Scientist: The target is a putative toxin-antitoxin system toxin component of the PIN family, from Acidobacteriota.

Target sequence: MSAQEKYRAVFDCNVLVVAAARDKSHARACLRLAEFGYIELFVSRASLEELEDVLNRPGLRKFFPTLTDEVVQAFLIRLRETARFVRKVPKRFSYARDVDDEQYVDLAAAVDAHFIISRDKDLLSLNKGHTTECKEFRQRFRPLRVIEPLDFLREVAAVRNLSVAELRTELEQH

Starting binder: NAQREFLLQFLESFPDMSDDEEGLREAERLYELLRENPDDPEVYERIADFMEENPGLKYFYSLYMELVEEEEEEFFSEEEEQ

Folding the sequences together gives this model.
Amino acid sequence: MSAQEKYRAVFDCNVLVVAAARDKSHARACLRLAEFGYIELFVSRASLEELEDVLNRPGLRKFFPTLTDEVVQAFLIRLRETARFVRKVPKRFSYARDVDDEQYVDLAAAVDAHFIISRDKDLLSLNKGHTTECKEFRQRFRPLRVIEPLDFLREVAAVRNLSVAELRTELEQH
Amino acid sequence: NAQREFLLQFLESFPDMSDDEEGLREAERLYELLRENPDDPEVYERIADFMEENPGLKYFYSLYMELVEEEEEEFFSEEEEQ
């Protein structure tokens, strides 16, 4: 895939938390796609503030003691260097079922993203649900899709004519 | 068993991450349930639902699902090699 035909993606906060906590994860591999320049990753002030808040929670730090202050700071610096920061994110979509995650749809709309990467059941239901809101989402924001990290790796591998295993091998050469 | 160890650790750590009294009682019940029923897949599903339904702790659900996917990939890779 040429640099001019990259997927444009938004990751929810939990995907970024997993990427920080587990180097071997599918979420981390998705972040490496951005670090390698295979995709364009977008973040907003709201998403970065939420991420920093979660990564500083004592419960998470006790659970993953490798998430020291130094490691978390380095992760956030690298993320800011990798992702494209979007200052202005207009409100575009209302989703009463999951108001806190409306920000990811608004960001994705603002940047004409192809994918929101998430494991959140309410966000994932936007693709397949039968409520008025889910149908509105599909009509207004085509071709935007909400998919899980492994499915995103499959999408990128396919356009590069690779298996997921081959793609992950390329990402490890970094 | 990595999945069981992760869930036991999460449930044991839950009081450090929440002061919701109903959630604390449920975490204690689920901890004992998993210890008493380590081979019951419905128990694992209940704990996963508990994580996903807790707004401040959904990142633990995401971490757990990574482990589930890793074990599924290892299982299917072994079958393909045979």

All structures and binding effects here are computed, not measured.

The first candidate is E66L. What does that glutamate in binder helix 4 touch, and how does leucine fare?

Colleague: E66 lies against target V18, S25, H26 and R119, hydrogen-bonds to the H26 and A27 backbone, and forms a salt bridge with R119. With leucine, predicted affinity falls sharply, and no reliable binding arrangement emerges. Leucine can neither accept hydrogen bonds nor balance arginine's charge, so it probably removes an anchor.

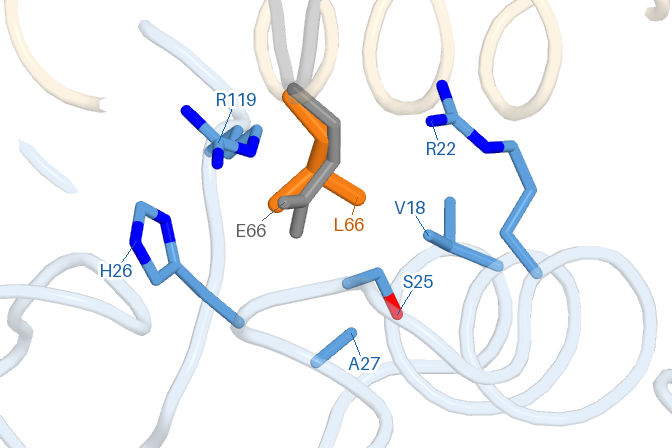
E66L overlaid on the parent's pose near target V18, H26, A27 and R119, with the old side chain gray, the new orange and target residues blue. Dashes in these pictures mark polar contacts in a single prediction; only those that persist from model to model count as bonds in the text.

Scientist: What about F10N in binder helix 1?

Colleague: F10 only grazes target F63. Predicted binding is reduced. Asparagine does pack against F63, but binder M17 loses target G59, and binder G56 loses its backbone hydrogen bond to target R57. The phenylalanine may help hold the binder's helices in place.

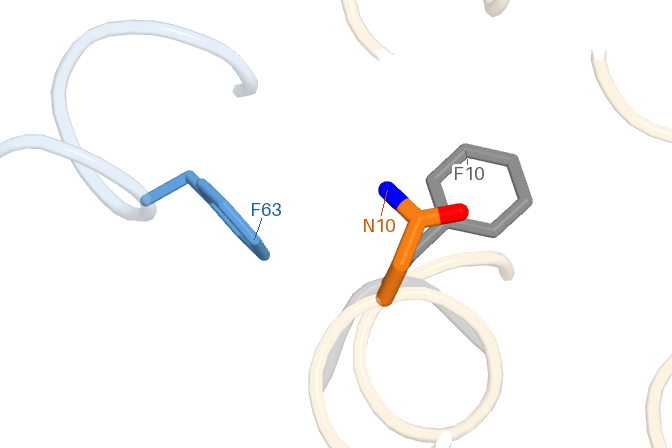
F10N beside target F63.

Scientist: And M17I with Y61F?

Colleague: M17, in helix 1, rests on target G59, while Y61, in helix 4, brushes target R119 and K121. Predicted binding is essentially unchanged. Isoleucine keeps the G59 contact and phenylalanine still skims R119, suggesting these similar side chains can stand in. We keep the starting sequence.

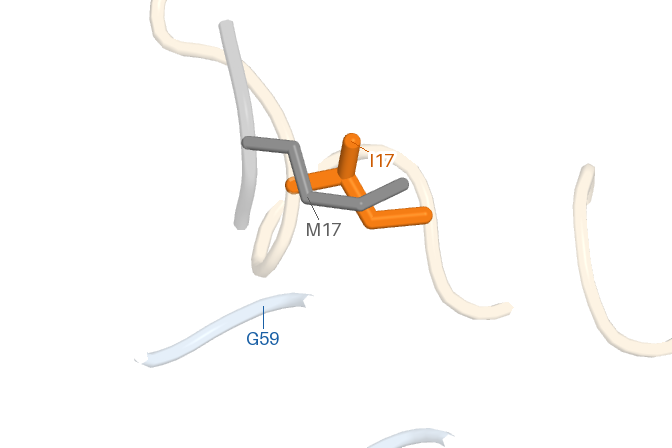
M17I beside target G59.

Scientist: What does S62P do in helix 4?

Colleague: The serine lightly touches target N14, V18 and R119. Proline is predicted to weaken binding. It packs against N14 and R119, but binder Y59 loses target V17. Lacking a backbone NH, proline may distort the helix here.

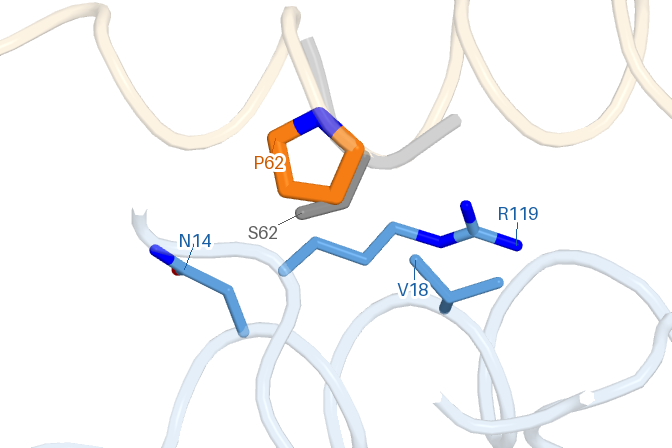
S62P among target N14, V18 and R119.

Scientist: And S62A, replacing that same lightly touching serine?

Colleague: Predicted affinity rises, and this becomes the parent sequence. Alanine makes the same faint contacts, so they don't explain the gain. Its stronger preference for helices may steady this segment.

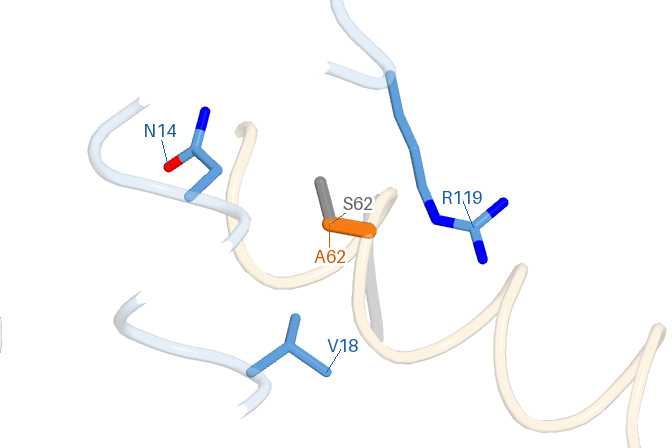
S62A among target N14, V18 and R119.

Scientist: Next come F60A and E69M, both in helix 4.

Colleague: F60 packs against target F63. E69 packs against and hydrogen-bonds to target H26, pairs with R119, and sits near the like-charged E148. Predicted binding is greatly reduced. Alanine makes no lasting contact, and methionine keeps only the H26 packing. Losing the aromatic contact, the polar bonds or both could be responsible.

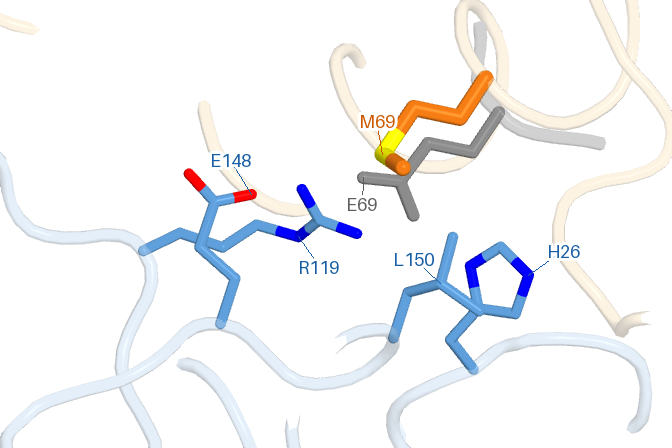
E69M near target H26, R119, E148 and L150.

Scientist: How about Y59P with L63M, in the same helix?

Colleague: Y59 covers target N14, V17, V54 and L60, and L63 meets target V18, R22 and F64. The pair is predicted to strengthen binding and joins the parent sequence. Proline keeps only N14, methionine keeps leucine's partners, and binder F10 and S13 settle against target F63. Proline is often tolerated near a helix's start, and flexible methionine may fit better, but neither can be credited alone.

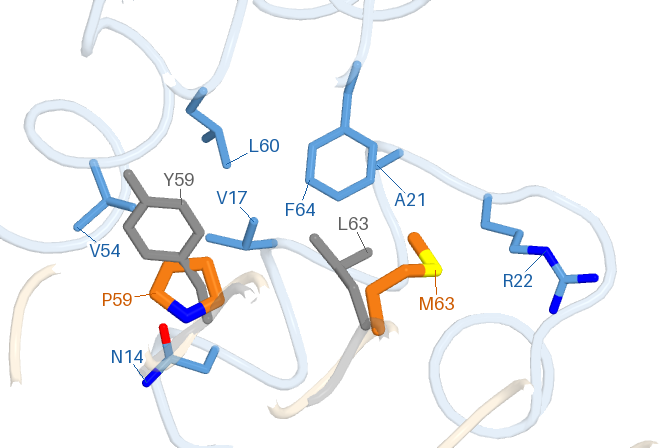
Y59P and L63M with target N14, V17, A21, R22, V54, L60 and F64.

Scientist: What happens with E52G and E70R?

Colleague: E52, in helix 3, packs against target K121 and hydrogen-bonds to its backbone, close to the negative D120. E70, in helix 4, forms a salt bridge with target R22. Predicted affinity holds about level, so neither is kept. Glycine loses contact, while arginine reaches target H26 and bonds to the K24 backbone. Those contacts, and relief from repulsion by D120, may offset the losses.

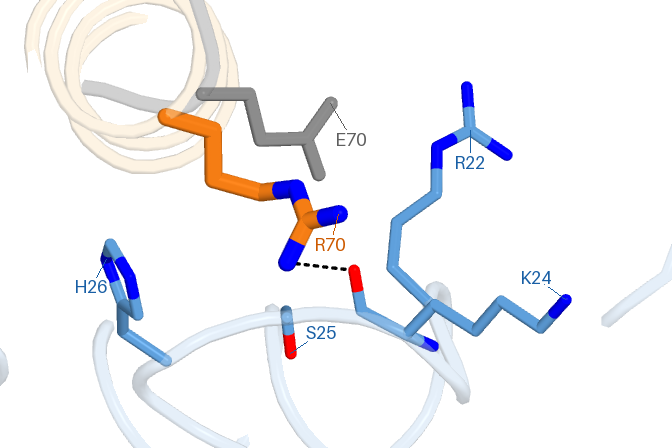
E70R near target R22, K24, S25 and H26.

Scientist: And A2E with D20S?

Colleague: Neither A2, in helix 1, nor D20, in a loop, has a stable target contact. Predicted binding stays much the same, as does the parent sequence. Serine remains unengaged, while E2 forms a salt bridge with target R22. An exposed charge pair may add little because water competes for both partners.

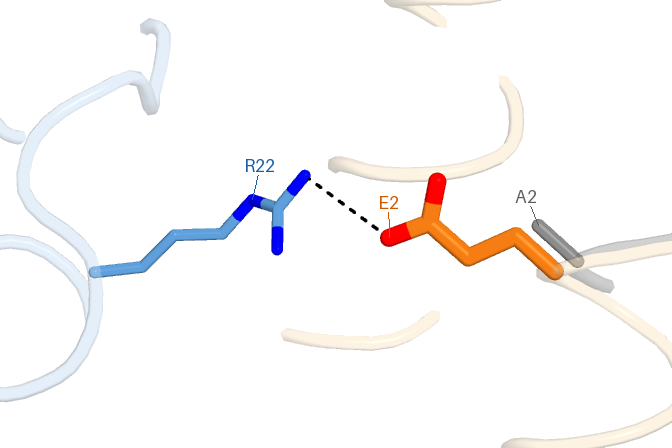
A2E beside target R22.

Scientist: What does F6R do in helix 1?

Colleague: F6 packs against target F63. Arginine is predicted to weaken binding severely. It still touches F63, but binder M17 shifts from there to target G59. A charged, flexible chain is probably a poor substitute for an aromatic ring on this hydrophobic patch.

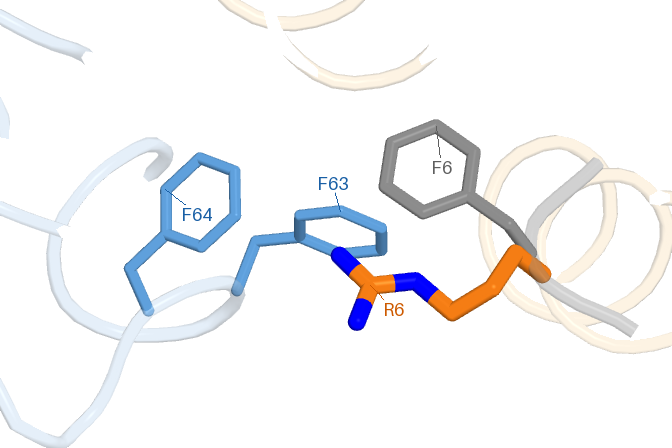
F6R near target F63 and F64.

Scientist: Suppose we combine F6V and E66V?

Colleague: That replaces the ring on target F63 and the glutamate bonded to target H26, A27 and R119. Predicted affinity falls steeply, with no dependable placement for the binder. Valine supplies neither a ring nor a carboxylate and suits helices poorly, though the mutations' separate effects are unknown.

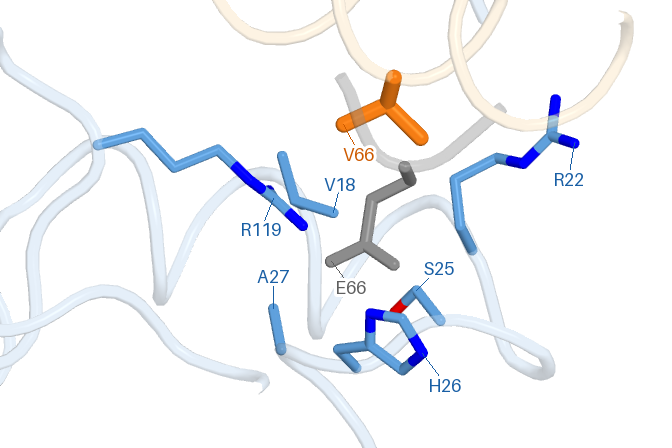
E66V near target V18, H26, A27 and R119.

Scientist: How do F60L and A62G fare?

Colleague: In the parent sequence, F60 contacts target L60, F63 and F64, and A62 brushes target N14, V18 and R119. Predicted binding is reduced. Leucine loses L60, and glycine loses N14. Less hydrophobic coverage or a floppier helix could explain it; the latter would fit alanine outperforming serine and proline.

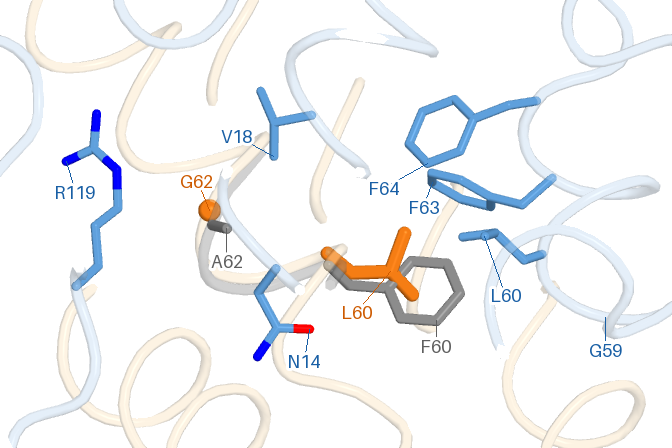
F60L and A62G with target N14, V18, L60, F63, F64 and R119.

Scientist: And D49T in helix 3?

Colleague: D49 forms a salt bridge with target K121. There is no appreciable change in predicted binding, and the aspartate stays. Threonine makes no persistent contact, so the bridge seems dispensable.

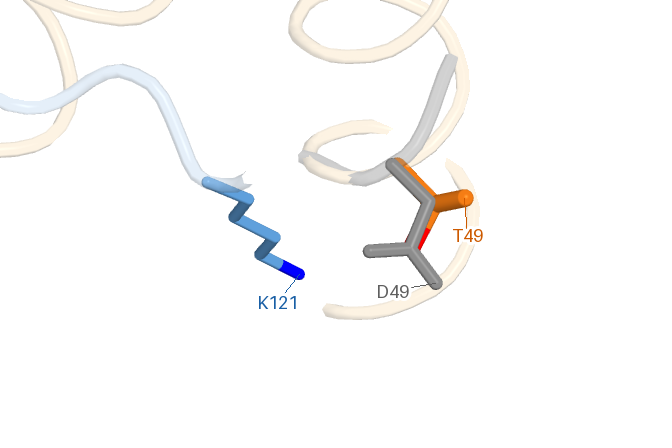
D49T beside target K121.

Scientist: What about E66W with E73N?

Colleague: E66 bonds to the target's H26 and A27 backbone and to R119. E73, farther along helix 4, hydrogen-bonds to target H26 and pairs with R168. Predicted affinity falls a long way. Tryptophan packs against target V18, R22 and S25 and bonds to the K24 backbone, but loses the glutamate's bonds, while asparagine disengages. Several helix 1 contacts vanish too. As with leucine, bulk apparently cannot replace the carboxylate, although E73N may contribute.

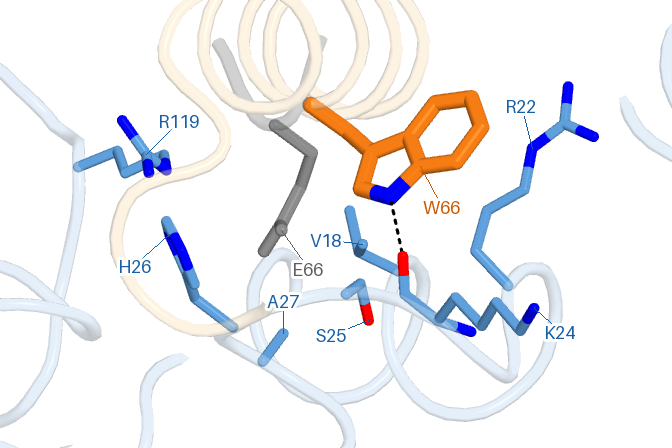
E66W among target V18, R22, K24, S25, H26, A27 and R119.

Scientist: And Q9R with L67I?

Colleague: Q9, in helix 1, lies against target F63, and L67, in helix 4, just reaches target R22. Predicted binding is improved, and both are carried forward. Arginine keeps the packing and adds a hydrogen bond to the F63 backbone, while isoleucine still only grazes R22. Binder P59 also gains target L60, and binder M63 gains target A21. The added bond is a plausible cause, but these mutations aren't separated.

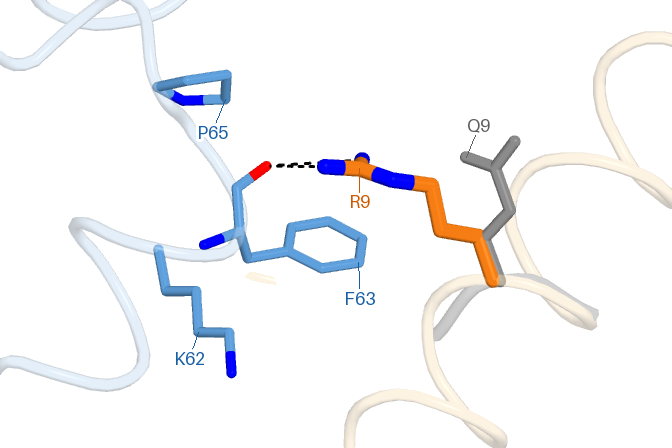
Q9R near target K62, F63 and P65.

Scientist: Which design is best overall?

Colleague: That candidate, which carries Q9R, Y59P, S62A, L63M and L67I. Its modelled interface is confident, and its predicted binding is much stronger than the starting binder's.

Final sequence: NAQREFLLRFLESFPDMSDDEEGLREAERLYELLRENPDDPEVYERIADFMEENPGLKPFYAMYMEIVEEEEEEFFSEEEEQ

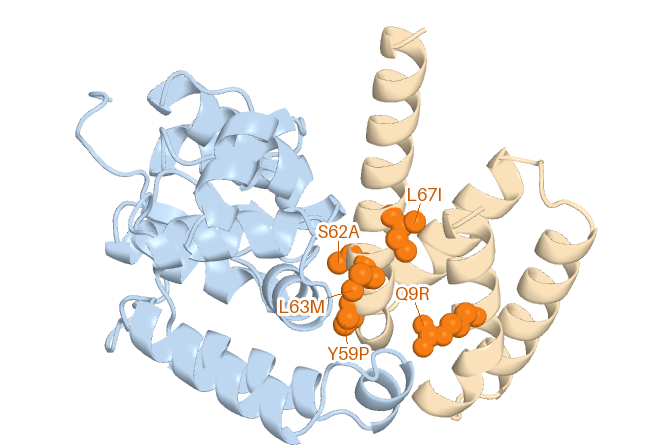
The final complex, with the target pale blue, the binder pale orange and side chains that differ from the start as orange spheres.

Scientist: So what does this target want from a binder?

Colleague: The predictions favor a polar anchor alongside hydrophobic packing. The anchor is binder E66, whose carboxylate meets the target's H26 and A27 backbone and R119, probably supported by binder E69. Around target F63, they favor phenylalanine at binder positions 6 and 10, and probably 60, with R9 bonding to the target backbone.

Near target N14 and V18, they favor small, helix-forming alanine at binder position 62, with P59 and M63 supported only as a pair. The salt bridges from binder positions 2, 49 and 70 appear to matter less. They argue against hydrophobic replacements at 66, arginine at 6, asparagine at 10, and proline or possibly glycine at 62.